# Side-chain edits in a nanobody against an XRE-family transcriptional regulator

The binder, a 123-residue nanobody, covered a patch of helices and adjoining loops on a Hyphomicrobiales transcriptional regulator with an XRE-family helix-turn-helix domain. This surface combined a tryptophan and small helix residues with polar and charged side chains. All structures and binding outcomes here came from prediction, and none was measured.

Target sequence: MKSLKDWREGKGWNTQRLAEELGLDERSGAGTVWRWETGRSRPDADVVAKIAEITGGAVTAHDMHLTRLAFLQVKSPSAGVAA

Starting binder sequence: QVQLQESGGGLVQAGGSLRLSCTASGRTSSDYGMGWFRQAPGKDREFVAAILLSDGDTDNAGSVKGRFTISRDNAKNTVYLQMNSLKPEDTAVYYCAAVRNFYSSFPNEYRYWGQGTQVTVSS

Here is the predicted structure of the unmutated complex.
């Protein structure tokens, strides 16, 4: 299993560079990639497919799903968590 | 329009501890990511730790994992770096940096920088 963040850092790419490779907006793309890498949001299916293509299959749809799931589990460890 | 001021650097013996502070002023906001970077003589600036001010999410470089802890006090517009179990290789100028809406391990993604504070660890 390889996270998108680990793959990107292994390439020596900053967040904006991956955003550019994915065709994201220049102004907001780095933040968007960061949200996907931390699991704060889930990329749509077309983006997940492009991630798999760009990474040569190293980061799969399942890997992105696990990243999102891990964030959700940390976010809600018990009932009544205050923000 | 954000100004950052580091403090808390100094000379410390190996195995010791220091706490660095970074106070932000100007047009501050809870949507900033704040990071600590360090630069040893003859080396490139290296990521140490980062935090997102809105929810306190953090990341640490592997080289300082378990020894350094980044934290925040939003009421004081201040971010801290608690450095424990210091080693001579931690000797560097430590810089605080800020960028809106995310954080990064890459220095070139930060917009605002402090002037740096020297940390020297003697053996």
């Amino acid at each position: 299993m390889k996270s998108l963040k680990d793959w990107r850092e292994g390439k020596g790419w900053n967040t904006q560079r991956l955003a550019e490779e994915l065709g994201l907006d220049e102004r907001s793309g780095a933040g968007t990639v960061w949200r996907w890498e931390t699991g704060r949001s889930r990329p749509d299916a077309d983006v997940v497919a492009k991630i798999a293509e760009i990474t040569g299959g190293a980061v799969t749809a399942h890997d992105m799903h696990l990243t999102r799931l891990a964030f959700l589990q940390v976010k809600s460890p018990s009932a009544g968590v205050a923000a | 329009q954000v100004q950052l001021q580091e403090s808390g650097g100094g000379l410390v013996q190996a195995g010791g501890s220091l706490r660095l502070s970074c106070t932000a002023s100007g047009r501050t906001s809870s949507d900033y990511g704040m990071g600590w970077f360090r630069q040893a003589p003859g080396k490139d600036r290296e990521f140490v730790a980062a935090i997102l001010l809105s929810d306190g999410d953090t990341d640490n470089a592997g080289s300082v994992k378990g020894r350094f802890t980044i934290s925040r006090d939003n009421a004081k517009n201040t971010v801290y770096l608690q450095m424990n179990s210091l080693k001579p290789e931690d000797t560097a100028v430590y810089y605080c940096a800020a960028v809106r809406n995310f954080y990064s391990s890459f220095p070139n993604e930060y917009r605002y920088w402090g002037q740096g504070t020297q940390v020297t660890v003697s053996s």

Residues were numbered sequentially along each chain, not by an antibody scheme. Every edit was made in the binder, and each mutant was built from and compared with the running best, initially the starting design.

## E109V

E109V rendered the binder far less sticky toward the target in the prediction. Glu109, in CDR3, had rested against target Asn14 and Thr15, hydrogen-bonding to Thr15 and to the backbone of Thr15 and Gln16. With valine, the binder could not be placed reliably. A short hydrocarbon side chain cannot accept hydrogen bonds, so the edit probably removed an anchor.

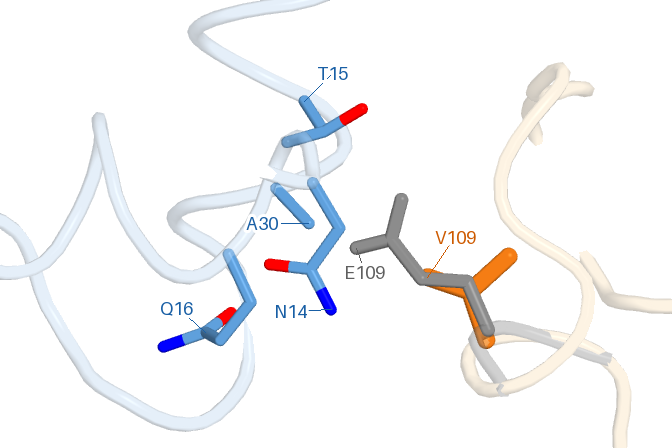
E109V overlaid on the earlier pose near Asn14, Thr15 and Gln16, with the old side chain gray, the new one orange and target residues blue. Throughout, dashed lines are the polar contacts of just the one model drawn; the text counts only contacts that most of the models share.

## F102Q/Y103L

With F102Q/Y103L, predicted affinity fell sharply. In CDR3, Phe102 had lain against target Ala30, Gly31 and Trp34, and Tyr103 against Trp34. The mutant had no dependable binding mode. Flat rings suit a surface of small residues beside a tryptophan, and their loss was the likely cause, although the two edits could not be separated.

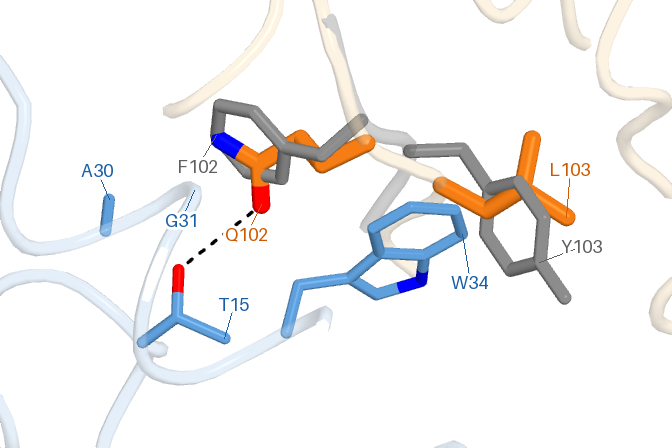
F102Q/Y103L near target Ala30, Gly31 and Trp34.

## D59A

D59A lowered predicted binding. Asp59, in CDR2, had formed a salt bridge with target Lys5, whereas alanine made no lasting contact. Binder Phe106 also lost its contact with target Gly12. A new backbone hydrogen bond between binder Tyr103 and target Trp34 apparently did not compensate.

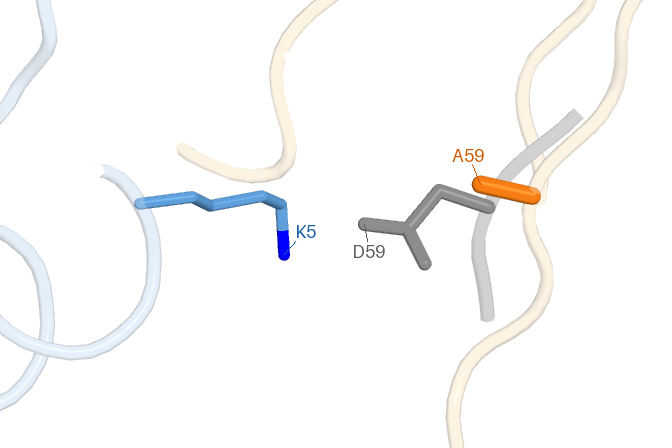
D59A near target Lys5.

## D59Q

The D59Q mutant was predicted to bind more weakly than the running best. Glutamine only brushed target Lys5 and Glu9, and the salt bridge was gone. Together with the alanine result, this suggested that position 59 needed negative charge and that polarity alone was insufficient.

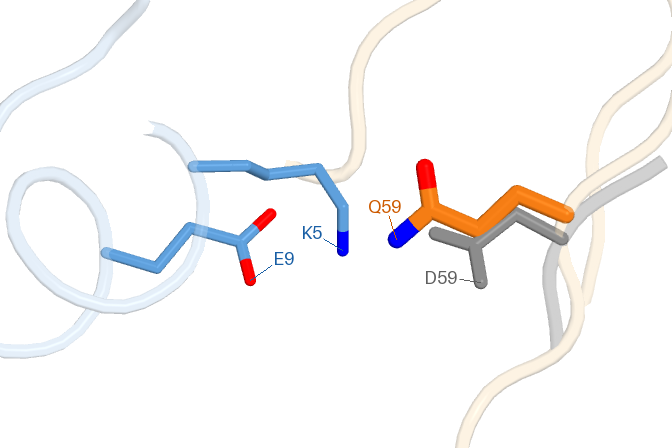
D59Q near target Lys5 and Glu9.

## L52V/N101D

In the L52V/N101D mutant, the modelled interaction was strengthened. Valine at CDR2 position 52 met target Trp34 as leucine had, and aspartate at CDR3 position 101 grazed target Trp34 and Arg35 as asparagine had. Negative charge near Arg35 may have helped, but the contacts did not explain the gain or assign it to either edit. Both were carried forward.

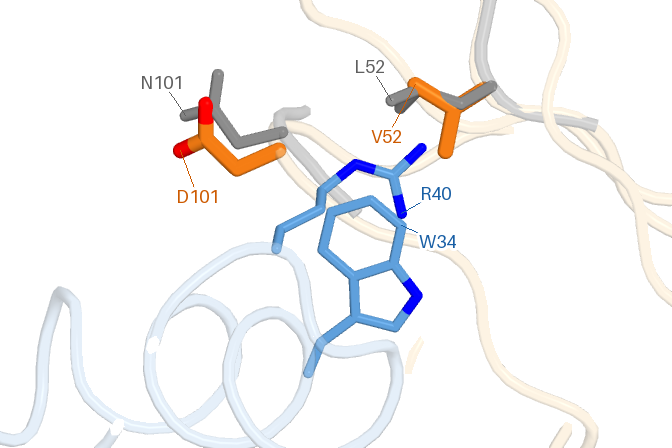
L52V/N101D with target Trp34 and Arg40.

## D101I

The predicted binding outlook for D101I was strongly negative. Isoleucine, like aspartate, made only marginal contact with target Trp34 and Arg35, so the contacts left the loss unexplained. A branched hydrophobic residue may have suited the CDR3 conformation, or the nearby arginine, less well than a small polar one.

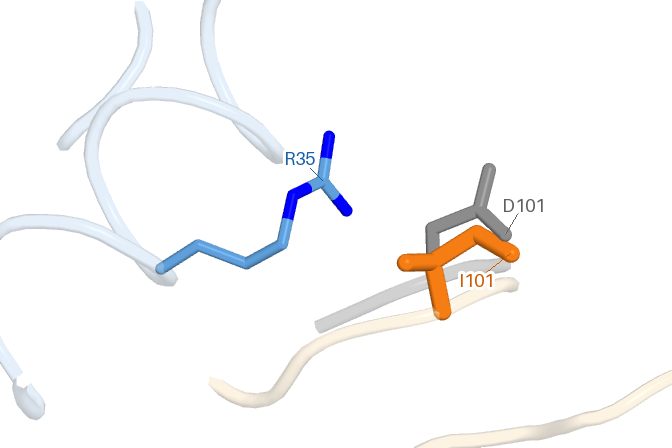
D101I near target Arg35.

## T28I/S105T/N108E

T28I/S105T/N108E made the binder stickier in the model. In CDR3, Thr105 kept the serine's hydrogen bond to target Glu9 and added packing against it, plausibly through its extra methyl group. Glu108 kept the asparagine's hydrogen bond to target Asn14. CDR1 position 28 had no persistent target contact before or after, and binder Asp57 stopped packing against target Arg40. No edit could be credited alone, and all three were retained.

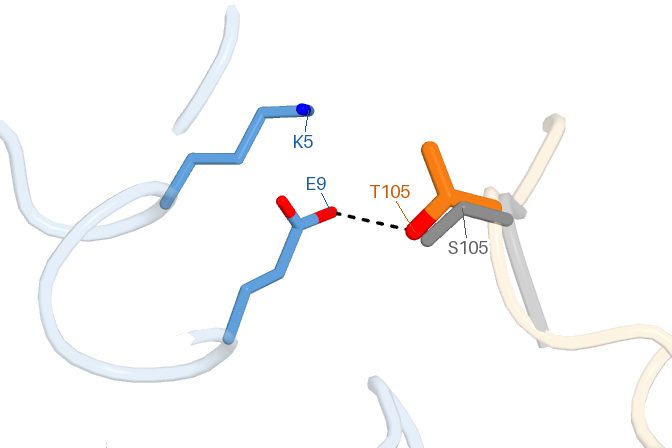
S105T near target Lys5 and Glu9.

## S104R

With S104R, computed affinity dropped steeply. Ser104, in CDR3, had only skimmed target Thr15, yet arginine left the complex without a credible pose. A long, charged side chain probably could not be accommodated there, so slight contact did not imply spare room.

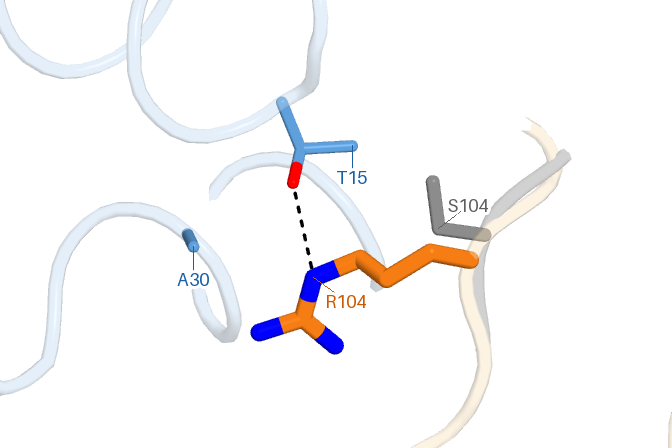
S104R near target Thr15 and Ala30.

## F106P

F106P greatly lowered predicted binding. Phe106, in CDR3, had lain across target Glu9 and the Gly12, Trp13 and Asn14 loop, and no trustworthy pose emerged with proline. Proline removes the aromatic surface and restricts the backbone, and either effect could have been responsible.

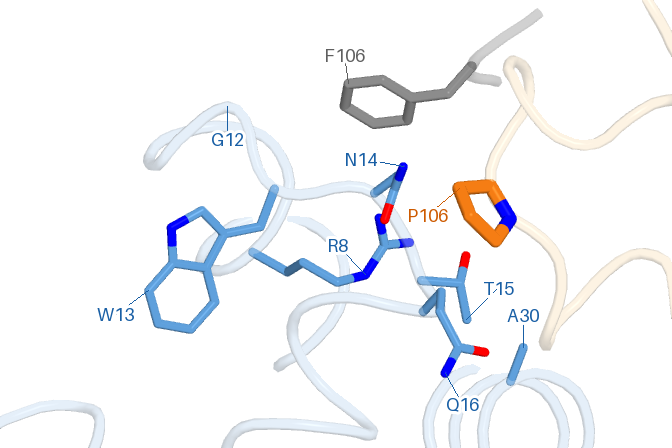
F106P overlaid on the earlier pose near target Gly12, Trp13 and Asn14.

## V52I

Predicted binding of the V52I mutant was stronger than that of the running best. Both side chains sat against target Trp34. Isoleucine keeps valine's branching and adds a carbon, which may have fitted the indole ring more closely. The edit was carried forward.

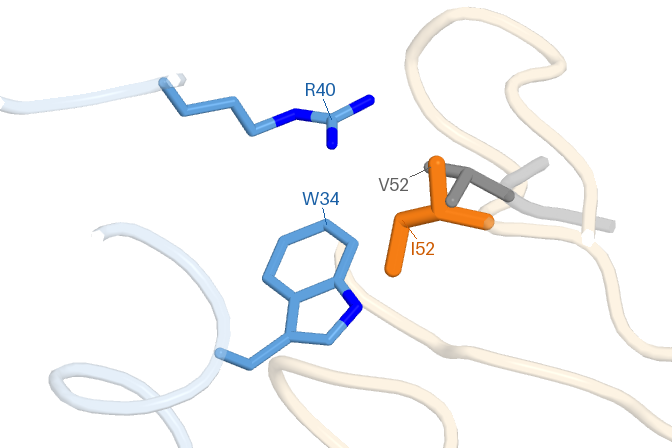
V52I with target Trp34 and Arg40.

## D101S/F102L/Y103F

In the D101S/F102L/Y103F mutant, the modelled interaction was severely weakened. Asp101 had lightly touched target Gly31 and Trp34, Phe102 had covered Ala30, Gly31 and Trp34, and Tyr103 had leaned on Trp34. The mutant could not be docked with confidence. Keeping positions 102 and 103 hydrophobic was evidently not enough in this combination, but the lost charge, ring and hydroxyl could not be weighed separately.

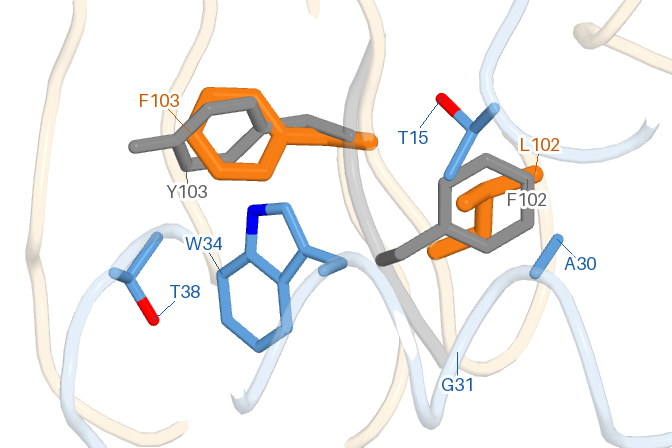
F102L and Y103F overlaid on the earlier pose near target Ala30, Gly31 and Trp34.

## D57G

The predicted binding outlook for D57G was positive. In the running best, Asp57 of CDR2 had formed a salt bridge with target Arg40 and was again packed against it, whereas glycine scarcely reached it. The contacts therefore did not explain the gain. Binder Asp55 also paired with Arg40, so a second carboxylate may have been dispensable, and glycine may have relaxed the loop. The edit was kept.

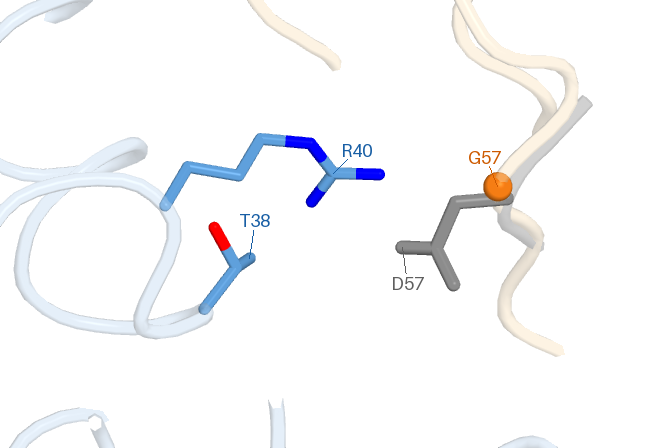
D57G near target Thr38 and Arg40.

## D55P/D59S/Y103R

D55P/D59S/Y103R left the binder much less sticky in the prediction. Asp55 and Asp59 had formed salt bridges with target Arg40 and Lys5, respectively, and Tyr103 had contacted Trp34. No reliable pose remained. Removing acids and adding an arginine probably ill suited these basic target residues, although the individual contributions were unresolved.

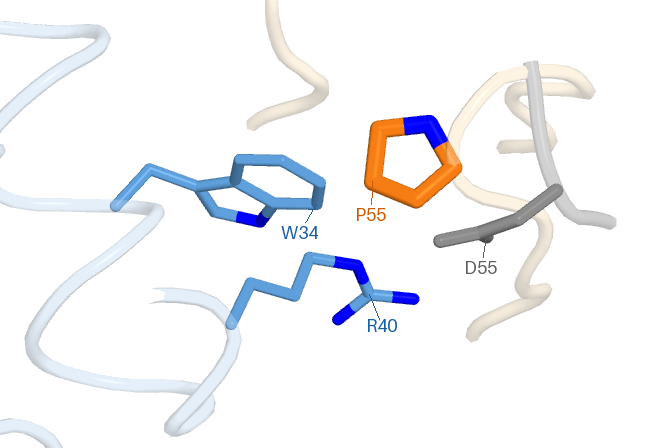
D55P near target Trp34 and Arg40.

## I52V/F106W

With I52V/F106W, predicted affinity fell. Val52 still met target Trp34. Trp106 kept the phenylalanine's contacts with target Gly12, Trp13 and Asn14, and added packing and a hydrogen bond to Glu9. These additions did not yield a better design. Because valine had already fared worse than isoleucine at position 52, the loss could not be pinned on tryptophan.

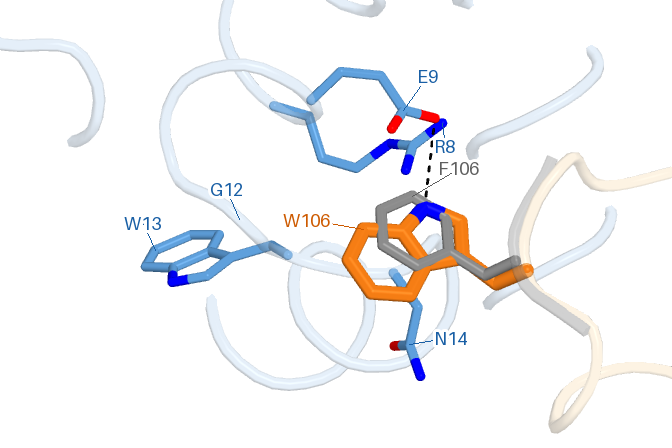
F106W near target Glu9, Gly12, Trp13 and Asn14.

## I52L/S104R

I52L/S104R sharply lowered computed binding. Ile52 had rested on target Trp34 and Ser104 had lain at the edge of Thr15, but the mutant found no convincing placement. Arg104 was the likelier cause, since it had produced the same result alone, while Leu52 had been compatible with the starting complex.

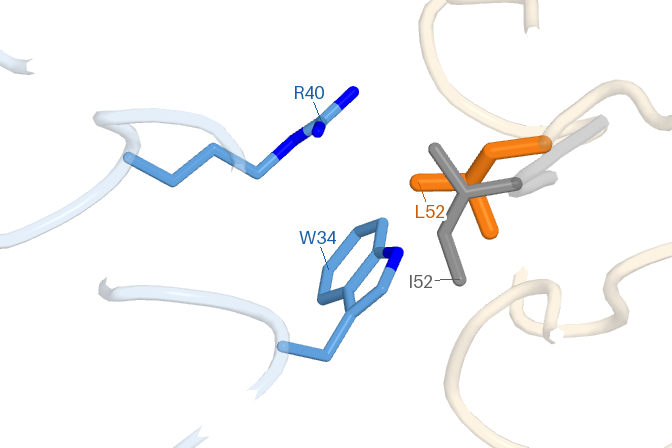
I52L with target Trp34 and Arg40.

## T58G/S104N

The T58G/S104N mutant was predicted to bind far more weakly than the running best. CDR2 position 58 made no stable target contact with either residue, and Asn104 lost the serine's faint contact with target Thr15. The binder shifted, breaking the salt bridge from Asp59 to target Lys5, the hydrogen bond from Thr105 to target Glu9 and the contact of Phe106 with target Gly12. Crowding at position 104 would fit the arginine results, but a loosened CDR2 could also have contributed.

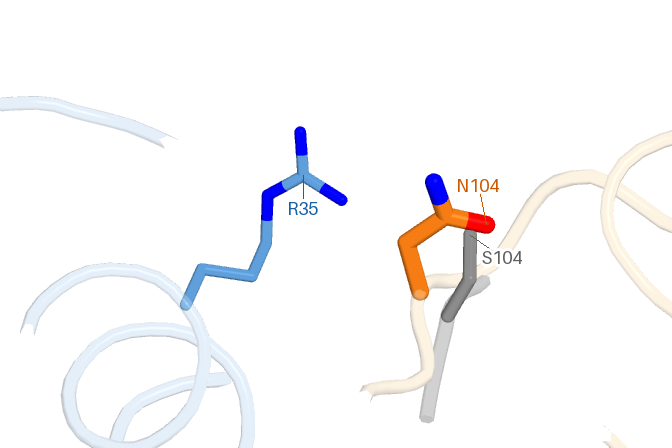
S104N near target Arg35, with the old binder overlaid on the new pose.

## The final design and what the target favored

The best design overall was the one obtained with D57G. It carried T28I/L52I/D57G/N101D/S105T/N108E relative to the start, had a confidently modelled interface and was predicted to bind far better than the starting nanobody.

Final binder sequence: QVQLQESGGGLVQAGGSLRLSCTASGRISSDYGMGWFRQAPGKDREFVAAIILSDGGTDNAGSVKGRFTISRDNAKNTVYLQMNSLKPEDTAVYYCAAVRDFYSTFPEEYRYWGQGTQVTVSS

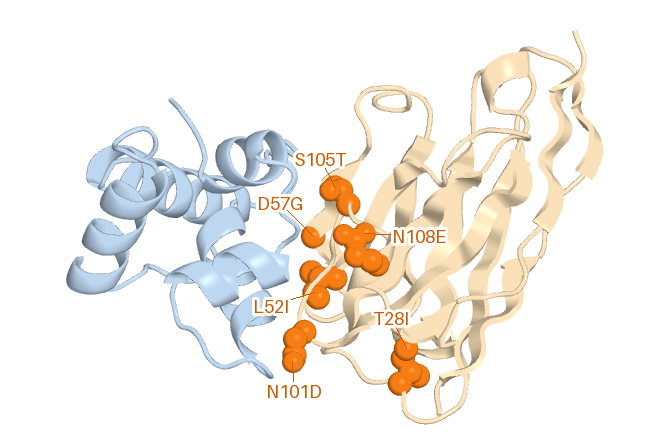
The whole final complex, with the target pale blue, the binder pale orange and side chains that differ from the start as orange spheres.

The predictions favored a hydrophobic cluster around target Trp34, formed by binder Ile52, Phe102 and Tyr103, with Phe102 also covering target Thr15, Ala30 and Gly31. A further aromatic residue, binder Phe106, lay on the target loop from Gly12 to Asn14.

Around these, the predictions favored acidic and hydrogen-bonding side chains. Binder Glu109 engaged the backbone of target Thr15 and Gln16, and Asp59 paired with target Lys5; replacing either alone was unfavorable. Binder Asp55 paired with target Arg40, Thr105 bonded to target Glu9 and Glu108 to target Asn14, although none was tested in isolation. Small residues suited the margins of the binder's interface, namely Gly57, Asp101 and Ser104.

The predictions argued against removing the carboxylate at 59 or 109, replacing the aromatic pair at 102 and 103, placing isoleucine at 101 or proline at 106, and enlarging residue 104, particularly to arginine.